Side-chain changes in a nanobody against a nuclear transport factor 2 family protein

The target was a nuclear transport factor 2 family protein: MTDEEIRARNLATLHRALAAVGDVQAQMAHYTDDAVFEFPYAAPPGRVEGKQVITEYLTGALAIFEMKLTVTEVHATTDPDKFVAEFTSEGRVTTTGKPYSNTYISVVRFRDGLICSQKEFYNPNAAVEALTPDE

The starting nanobody, numbered sequentially rather than by an antibody scheme: EVQLVESGGGLVQPGRSLTLSCAASGFTFSKWAMGWYRQAPGKQRELVAAIQNGVTYYADSVKGRFTISRDNAKNSIYLQMNSLRPEDTALYYCARLLSFYFGDEAGVWGQGTQVTVSS

The two are predicted to dock like this:
């Protein structure tokens, strides 16, 4: 396959994966079995390895963060297996009932048309505010 | 004043069980995530188990052996520790968390209760 064909395939997979957020099984269908998900702004910074472990993690997280994602821009790179996606979220935190929105960049790597690495950056201050109960 | 008070630690032989308790006061307990951390000598504090909105988390090293539970009516969390091993020896802390999905944002910790597993 040409680099252009690889980029087109990977771009389509990326959009499908991001559109599926909220349905963990549908989202994870686009990932390799050995995929790694990283959250560098978590405290402590988070790293979750393996499709099964990521599935459990996201299932729990999405029970707390009820949200819809909107892709705002996707950047191809000189590596046809590497993309940078910008997206936003809008929703609520179920434990506090507070509104929640965020902005994101994810660096995404592919292997054989599936996502094998995702490093996701977000605004931790927005998360802290939405998660903090009003006392 | 926000307070967390742990109890139930002790000296036990390998393979035995202990239950840790944490009594909380000074905040709206049901709205917060809660967790158990441990710190062995010379090591960094690590999250062992957490509970938020009915969802539980366990470190890989304790899955299947430890169970966290929560009683909002008593403002308490518990850690049932089964099949204890020498490597479980640590000072165990109760903590109030924002969420275990965004790491340890706890601003409140208890003083800890010592668990020692030795033959």
């Amino acid at each position: 396959m040409t680099d252009e064909e690889i980029r087109a395939r990977n771009l389509a997979t990326l959009h499908r994966a991001l559109a599926a957020v909220g349905d963990v099984q549908a989202q994870m269908a686009h990932y390799t079995d050995d995929a790694v998900f990283e959250f560098p702004y978590a405290a402590p910074p988070g790293r979750v390895e393996g499709k099964q472990v990521i599935t459990e993690y996201l299932t729990g997280a999405l029970a707390i963060f009820e949200m819809k994602l909107t892709v705002t821009e996707v950047h191809a790179t000189t590596d046809p297996d590497k993309f940078v996606a910008e997206f936003t979220s809008e929703g609520r935190v179920t434990t506090t009932g507070k509104p929640y929105s965020n902005t994101y960049i994810s660096v995404v790597r592919f292997r054989d048309g599936l996502i094998c690495s995702q490093k996701e950056f977000y605004n931790p201050n927005a998360a802290v505010e939405a998660l903090t109960p009003d006392e | 004043e926000v307070q967390l008070v742990e109890s139930g630690g002790g000296l036990v032989q390998p393979g035995r069980s202990l239950t840790l308790s944490c009594a909380a006061s000074g905040f709206t307990f049901s709205k917060w995530a809660m967790g158990w951390y441990r710190q062995a000598p010379g090591k960094q504090r690590e999250l062992v188990a957490a509970i938020q909105n009915g969802v539980t988390y366990y470190a890989d090293s304790v899955k299947g052996r430890f169970t966290i539970s929560r009683d909002n009516a008593k403002n308490s969390i518990y850690l049932q520790m089964n099949s204890l091993r020498p490597e479980d020896t640590a000072l165990y802390y109760c903590a109030r968390l924002l969420s275990f999905y965004f790491g340890d944002e706890a601003g409140v910790w208890g003083q800890g209760t010592q668990v020692t597993v030795s033959s």

All structures and all changes in binding described here were predicted by computation, and none was checked by measurement.

The first variant, G103E in the binder's CDR3, was a poorer predicted binder than the starting design. The glycine had only brushed target loop residues A42, A43 and P44, and the variant could not be modelled in a reliable pose. A carboxylate may have been unwelcome beside these nonpolar residues. The starting design remained the parent, the best design so far and the base for the next mutation.

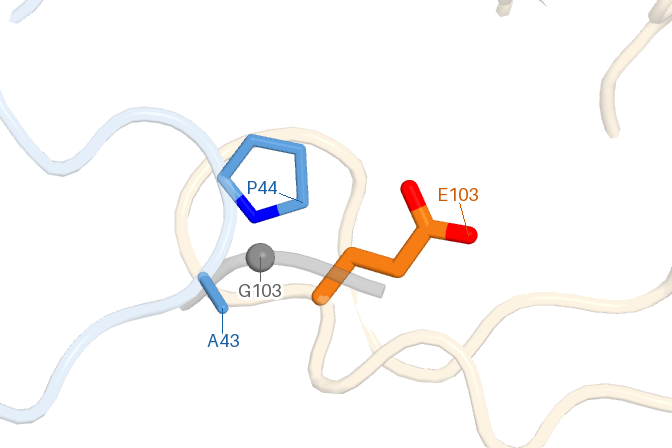
G103E beside target A43 and P44, with the old side chain in gray, the new one in orange and target residues in blue. Throughout, dashed lines are the polar contacts of just the one model drawn; the discussion ignores those that don't recur across predictions.

With N53G in CDR2, predicted affinity rose sharply. The asparagine had rested against target I64 and T95 and hydrogen-bonded to T94, whereas glycine only grazed T95. Binder Q52 lost its own contact with target T95 as well. These lost contacts did not explain the gain, but glycine tolerates backbone angles that other residues find costly and may have relieved strain or crowding. This variant became the parent.

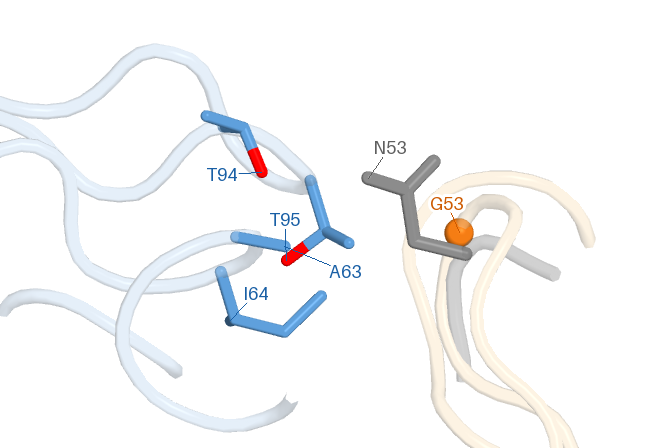
N53G with target A63, I64, T94 and T95.

W32Y in CDR1 had a strongly negative predicted effect and was set aside. Both rings lay against target P133, and binder Y101 even gained a contact with target I64. Proline stacks well on aromatic faces, so one possible reason was that the broad indole of tryptophan covered it better than a single ring could.

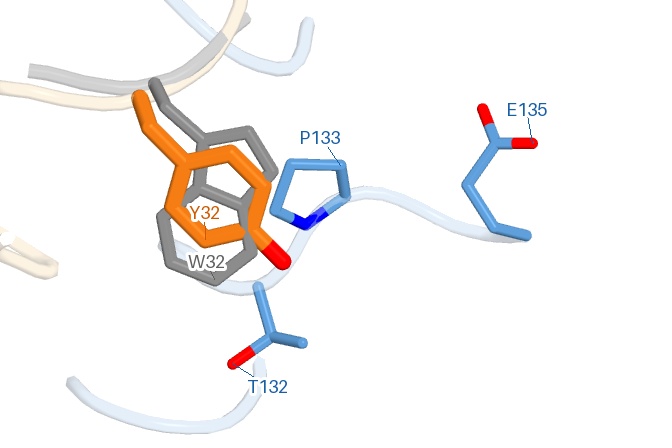
W32Y with target T132, P133 and E135.

Y101T in CDR3 left predicted affinity about where it was. The tyrosine had lain along a target helix at Y57, G60 and A61, and threonine still reached Y57 and A61. Binder F100 took over the contact with target G60, while binder F102 lost target A61. The loop seemed able to compensate for the smaller side chain, but with no gain the parent kept its tyrosine.

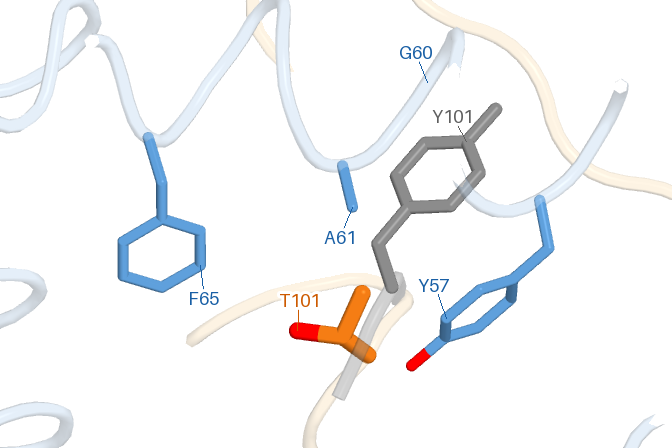
Y101T with target Y57, G60, A61 and F65.

At the next position, F102G made neither a better nor a poorer predicted binder and was not kept. The phenylalanine had touched target A61 and F65, with its backbone hydrogen-bonded to target Y57. Glycine made only a glancing contact with target Y122. The contacts did not explain why removing a whole ring cost so little.

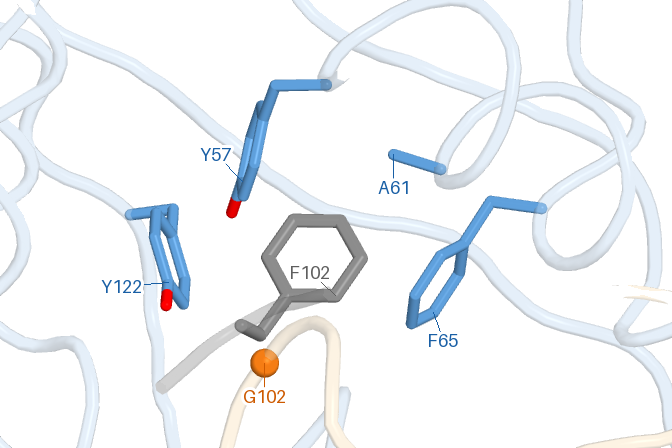
F102G with target Y57, A61, F65 and Y122.

Predicted affinity fell steeply with Q52R in CDR2. The parent's glutamine had leaned on target I64, and no trustworthy pose emerged with arginine. A longer, positively charged side chain was probably hard to accommodate against that hydrophobic residue. The mutation was dropped.

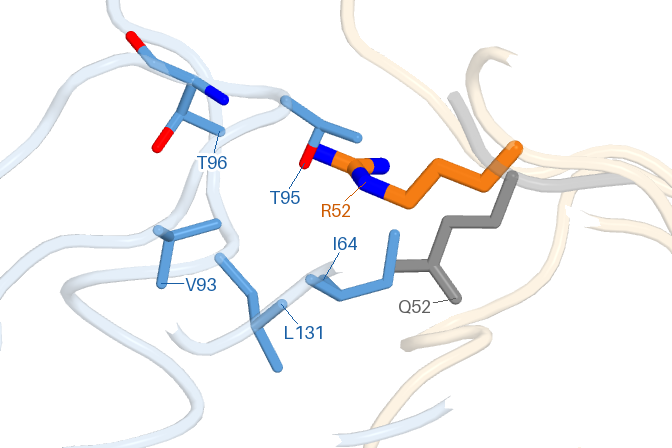
Q52R laid onto the parent's pose, with target I64, V93, T95, T96 and L131.

Q52L, at the same site, was a poorer predicted binder than the parent. Leucine kept target I64 and added T95, binder Y101 gained a hydrogen bond to the backbone of target A61, and binder F102 reached target A127. However, binder L98 came away from target V128, L131 and T132. That loss may have outweighed the gains, a reason to inspect the whole interface after even a local change. Glutamine stayed.

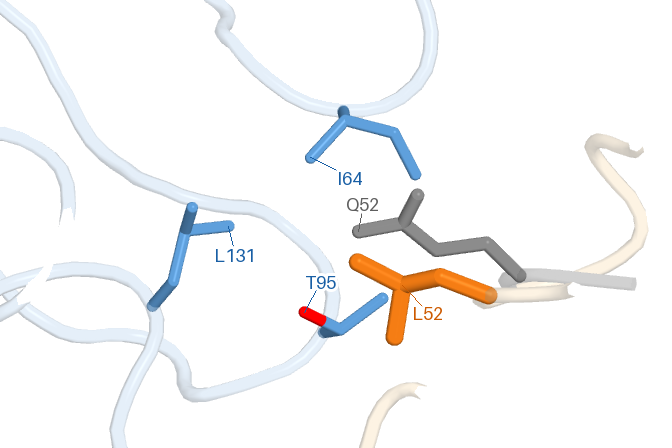
Q52L with target I64, T95 and L131.

Back in CDR1, W32L lowered predicted affinity greatly and was discarded. Tryptophan had covered target P133, but the leucine variant had no dependable placement on the target. Together with the tyrosine result, this suggested that neither hydrophobicity nor a smaller aromatic ring was enough, and that the size and flatness of the indole both mattered.

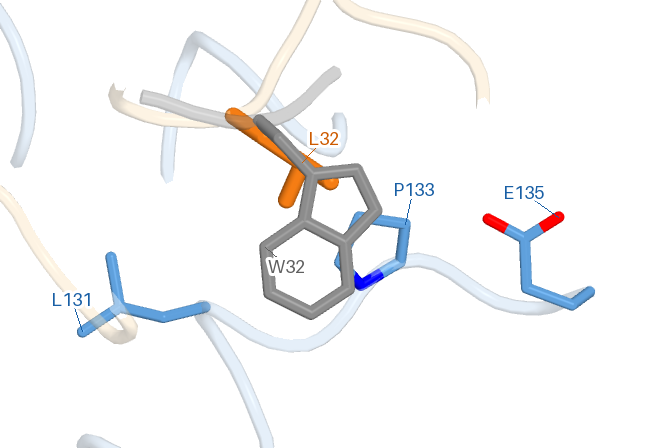
W32L laid onto the parent's pose, with target L131, P133 and E135.

The predicted effect of G103W in CDR3 was roughly neutral, so the parent stood. Where glycine had skimmed target A42 and A43, tryptophan settled against A43, P124 and V128, and the backbones of binder F102 and target A43 formed a hydrogen bond. Why these additions brought no benefit was unclear. They did indicate room for a large side chain, making charge a likelier cause than bulk for the earlier glutamate result.

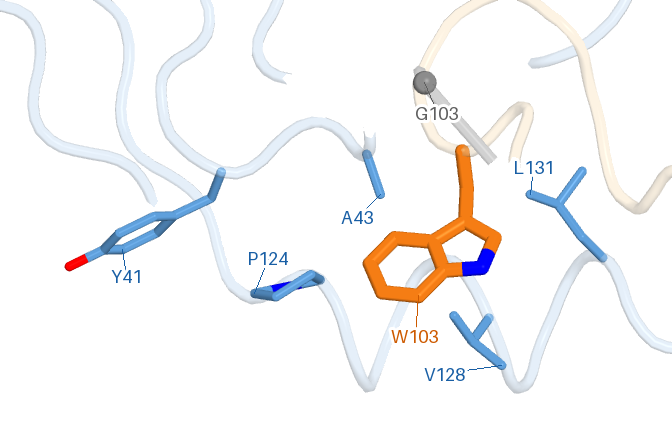
G103W with the parent laid onto the variant's pose, showing target Y41, A43, P124, V128 and L131.

F27N in CDR1 gave a much poorer predicted binder and went no further. The phenylalanine had scarcely reached target E135, yet with asparagine the complex could not be modelled with confidence. So faint a contact could hardly account for the result. An aromatic residue here often tucks into the nanobody's own fold, so the mutation may have unsettled the loop that presented binder K31 and W32.

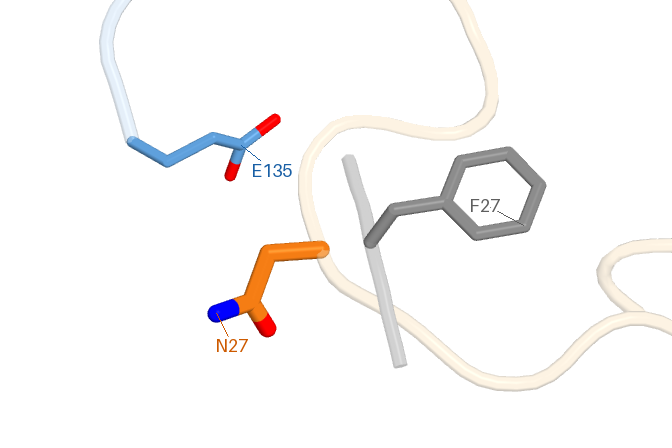
F27N laid onto the parent's pose, with target E135.

G53E in CDR2 sent predicted affinity far below that of the parent, which was retained. Glycine had sat just within reach of target T95, and the glutamate variant found no convincing pose. Both asparagine and glutamate had now fared much worse than glycine, consistent with a position that had little room or needed an unusual backbone shape.

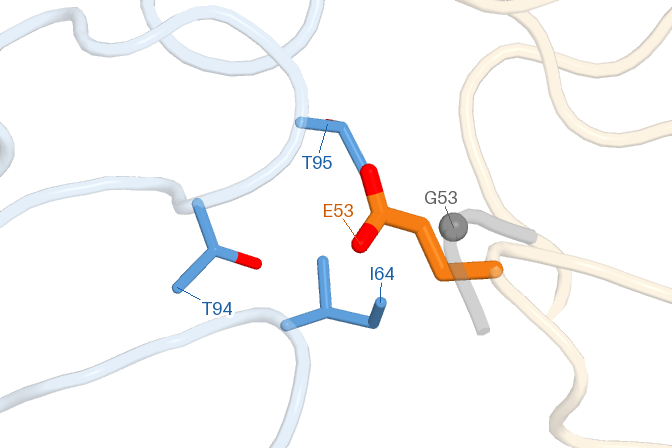
G53E with target I64, T94 and T95.

For K31Y in CDR1, the predicted effect was large and negative. Lysine had lain against target P133, while the variant's placement was uncertain. The flexible lysine may have fitted beside the proline better than a rigid ring, and its charge may have suited nearby target D134 and E135, although no salt bridge was seen. The parent kept lysine.

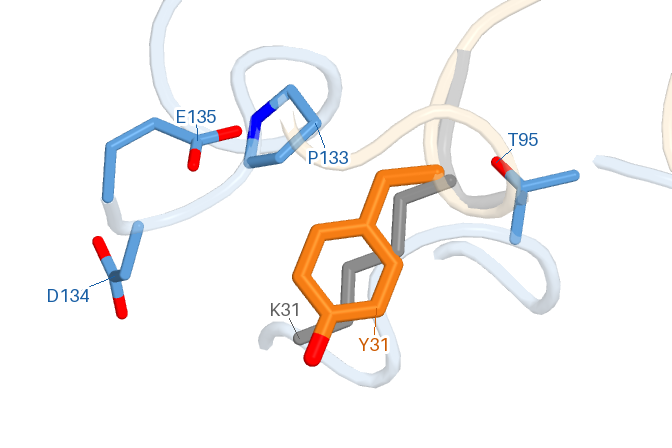
K31Y laid onto the parent's pose, with target T95, P133, D134 and E135.

T28Y, in the same loop, lowered predicted affinity and was not adopted. Threonine had hydrogen-bonded to target E135 through both its backbone and its side chain, whereas tyrosine merely rested against that residue. A carboxylate is a good hydrogen-bond acceptor, so exchanging those bonds for contact with a ring was probably a poor trade.

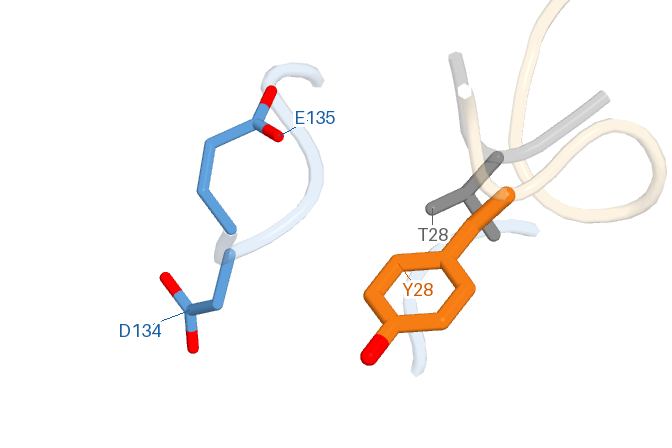
T28Y with target D134 and E135.

A106Y in CDR3 produced a better predicted binder. Alanine had made no consistent contact with the target, but tyrosine reached V128 on a target helix. Binder F102 left target A61 for A127 and L131, and binder Y101 gained a hydrogen bond to the backbone of target A61. Fuller coverage of the hydrophobic helix face around V128 was a plausible source of the gain. The new parent carried N53G/A106Y.

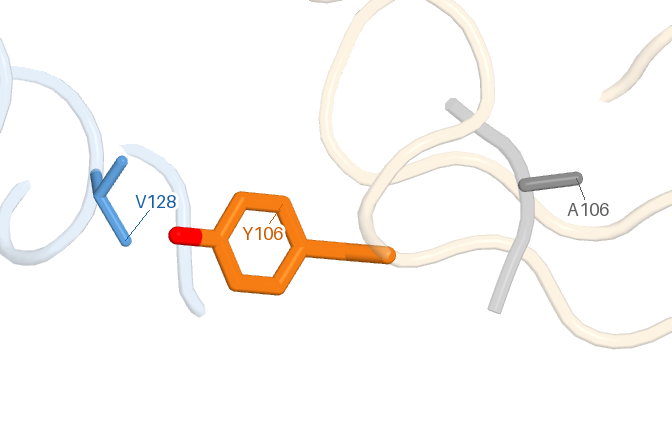
A106Y with the earlier parent laid onto the variant's pose, showing target V128.

W32Y was tried again on this parent, and predicted affinity fell, though less steeply than before. Once more tyrosine took the place of tryptophan against target P133. Seeing the same direction in two backgrounds strengthened the inference that the larger ring suited the proline better, and tryptophan was kept.

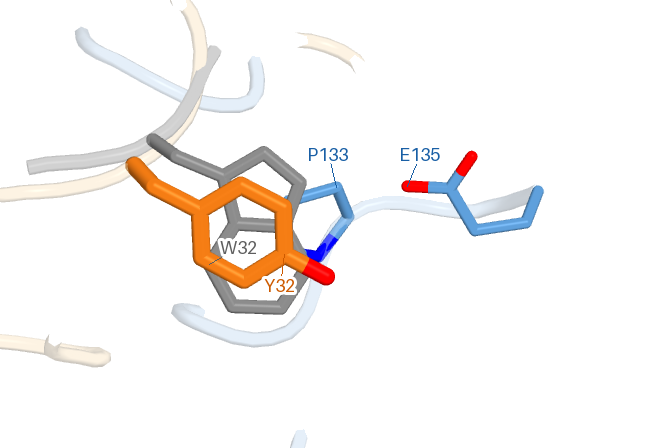
W32Y with target P133 and E135.

G107A in CDR3 made no appreciable difference to predicted affinity. Neither residue was in steady contact with the target, and the added methyl group appeared to be tolerated without contributing anything. The parent was unchanged.

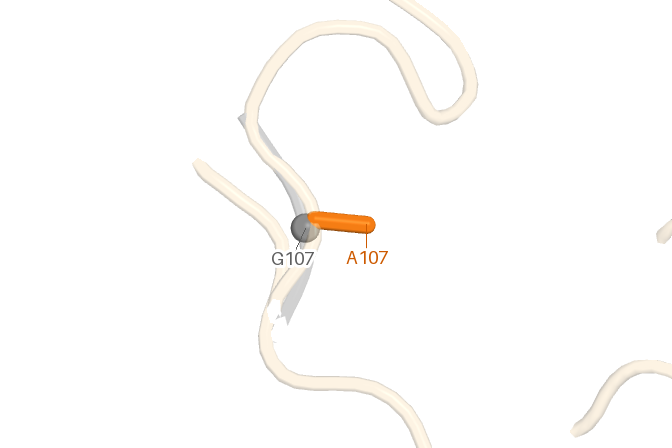
G107A, with no target residue close enough to be drawn.

F100L, also in CDR3, had a positive predicted effect. Phenylalanine had had no regular partner on the target, and leucine only just reached target P44. The clearer changes were in its neighbors: binder Y101 gained a hydrogen bond to the backbone of target G60 and a contact with target F65, and binder F102 reached target P124. The smaller side chain may therefore have acted indirectly, letting the loop seat more closely. The parent became N53G/F100L/A106Y.

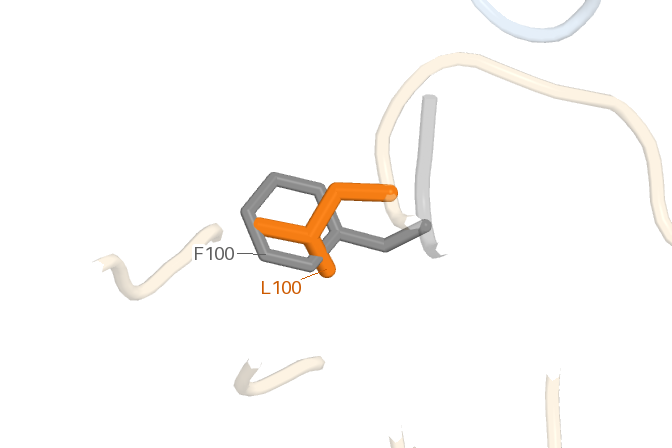
F100L, with no target residue near enough to be shown.

With Y106N in CDR3, predicted affinity fell, and the mutation was not kept. Asparagine did not maintain the tyrosine's contact with target V128, and binder Y101 lost its hydrogen bond to the backbone of target G60. Like alanine before it, asparagine seemed to lack the reach and nonpolar surface to cover the valine.

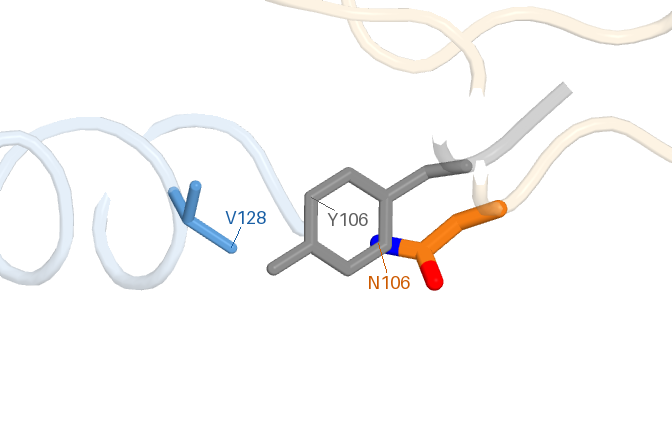
Y106N with target V128.

The best design overall was N53G/F100L/A106Y, a far better predicted binder than the start, with a confidently modelled interface: EVQLVESGGGLVQPGRSLTLSCAASGFTFSKWAMGWYRQAPGKQRELVAAIQGGVTYYADSVKGRFTISRDNAKNSIYLQMNSLRPEDTALYYCARLLSLYFGDEYGVWGQGTQVTVSS

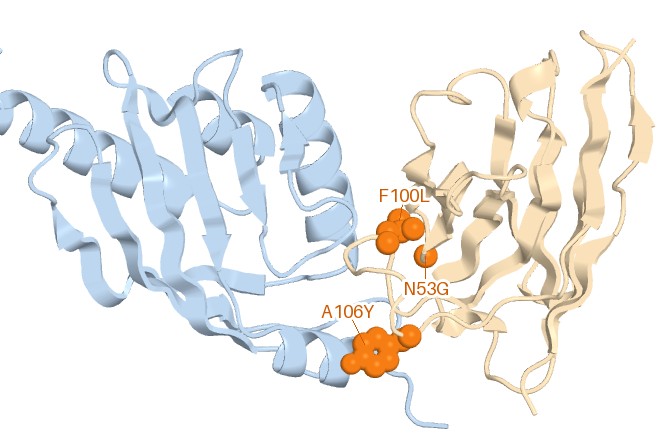
The whole final complex, with the target in pale blue, the binder in pale orange and the side chains changed by N53G/F100L/A106Y as orange spheres.

Taken together, the predictions favored a binder that covered two largely nonpolar helical patches with CDR3. On one, binder L98, S99, F102 and Y106 shared the surface formed by target P124, A127, V128, L131 and the adjoining T132, and position 106 did best with an aromatic side chain long enough to reach. On the other, binder Y101 lay across target Y57, G60, A61, I64 and F65 and hydrogen-bonded to the backbone, with binder Q52 and V55 also meeting target I64. Binder G103 added a backbone hydrogen bond to target A43. Extensive contact did not always mean a strict requirement, since threonine at 101 and glycine at 102 were each tolerated in an earlier parent.

The sharper preferences lay in the binder's CDR1 and CDR2: tryptophan at 32 and lysine at 31 against target P133, glutamine at 52 and glycine at 53. Phenylalanine at 27 and leucine at 100 were favored despite little direct contact, perhaps for loop shape. Threonine was preferred to tyrosine at 28, although its hydrogen bonds to target E135 were not among the final contacts. The predictions argued against arginine at 52, glutamate at 53 or 103, smaller side chains at 27, 32 or 106, and leucine at 52, which gained local contacts while binder L98 lost its own.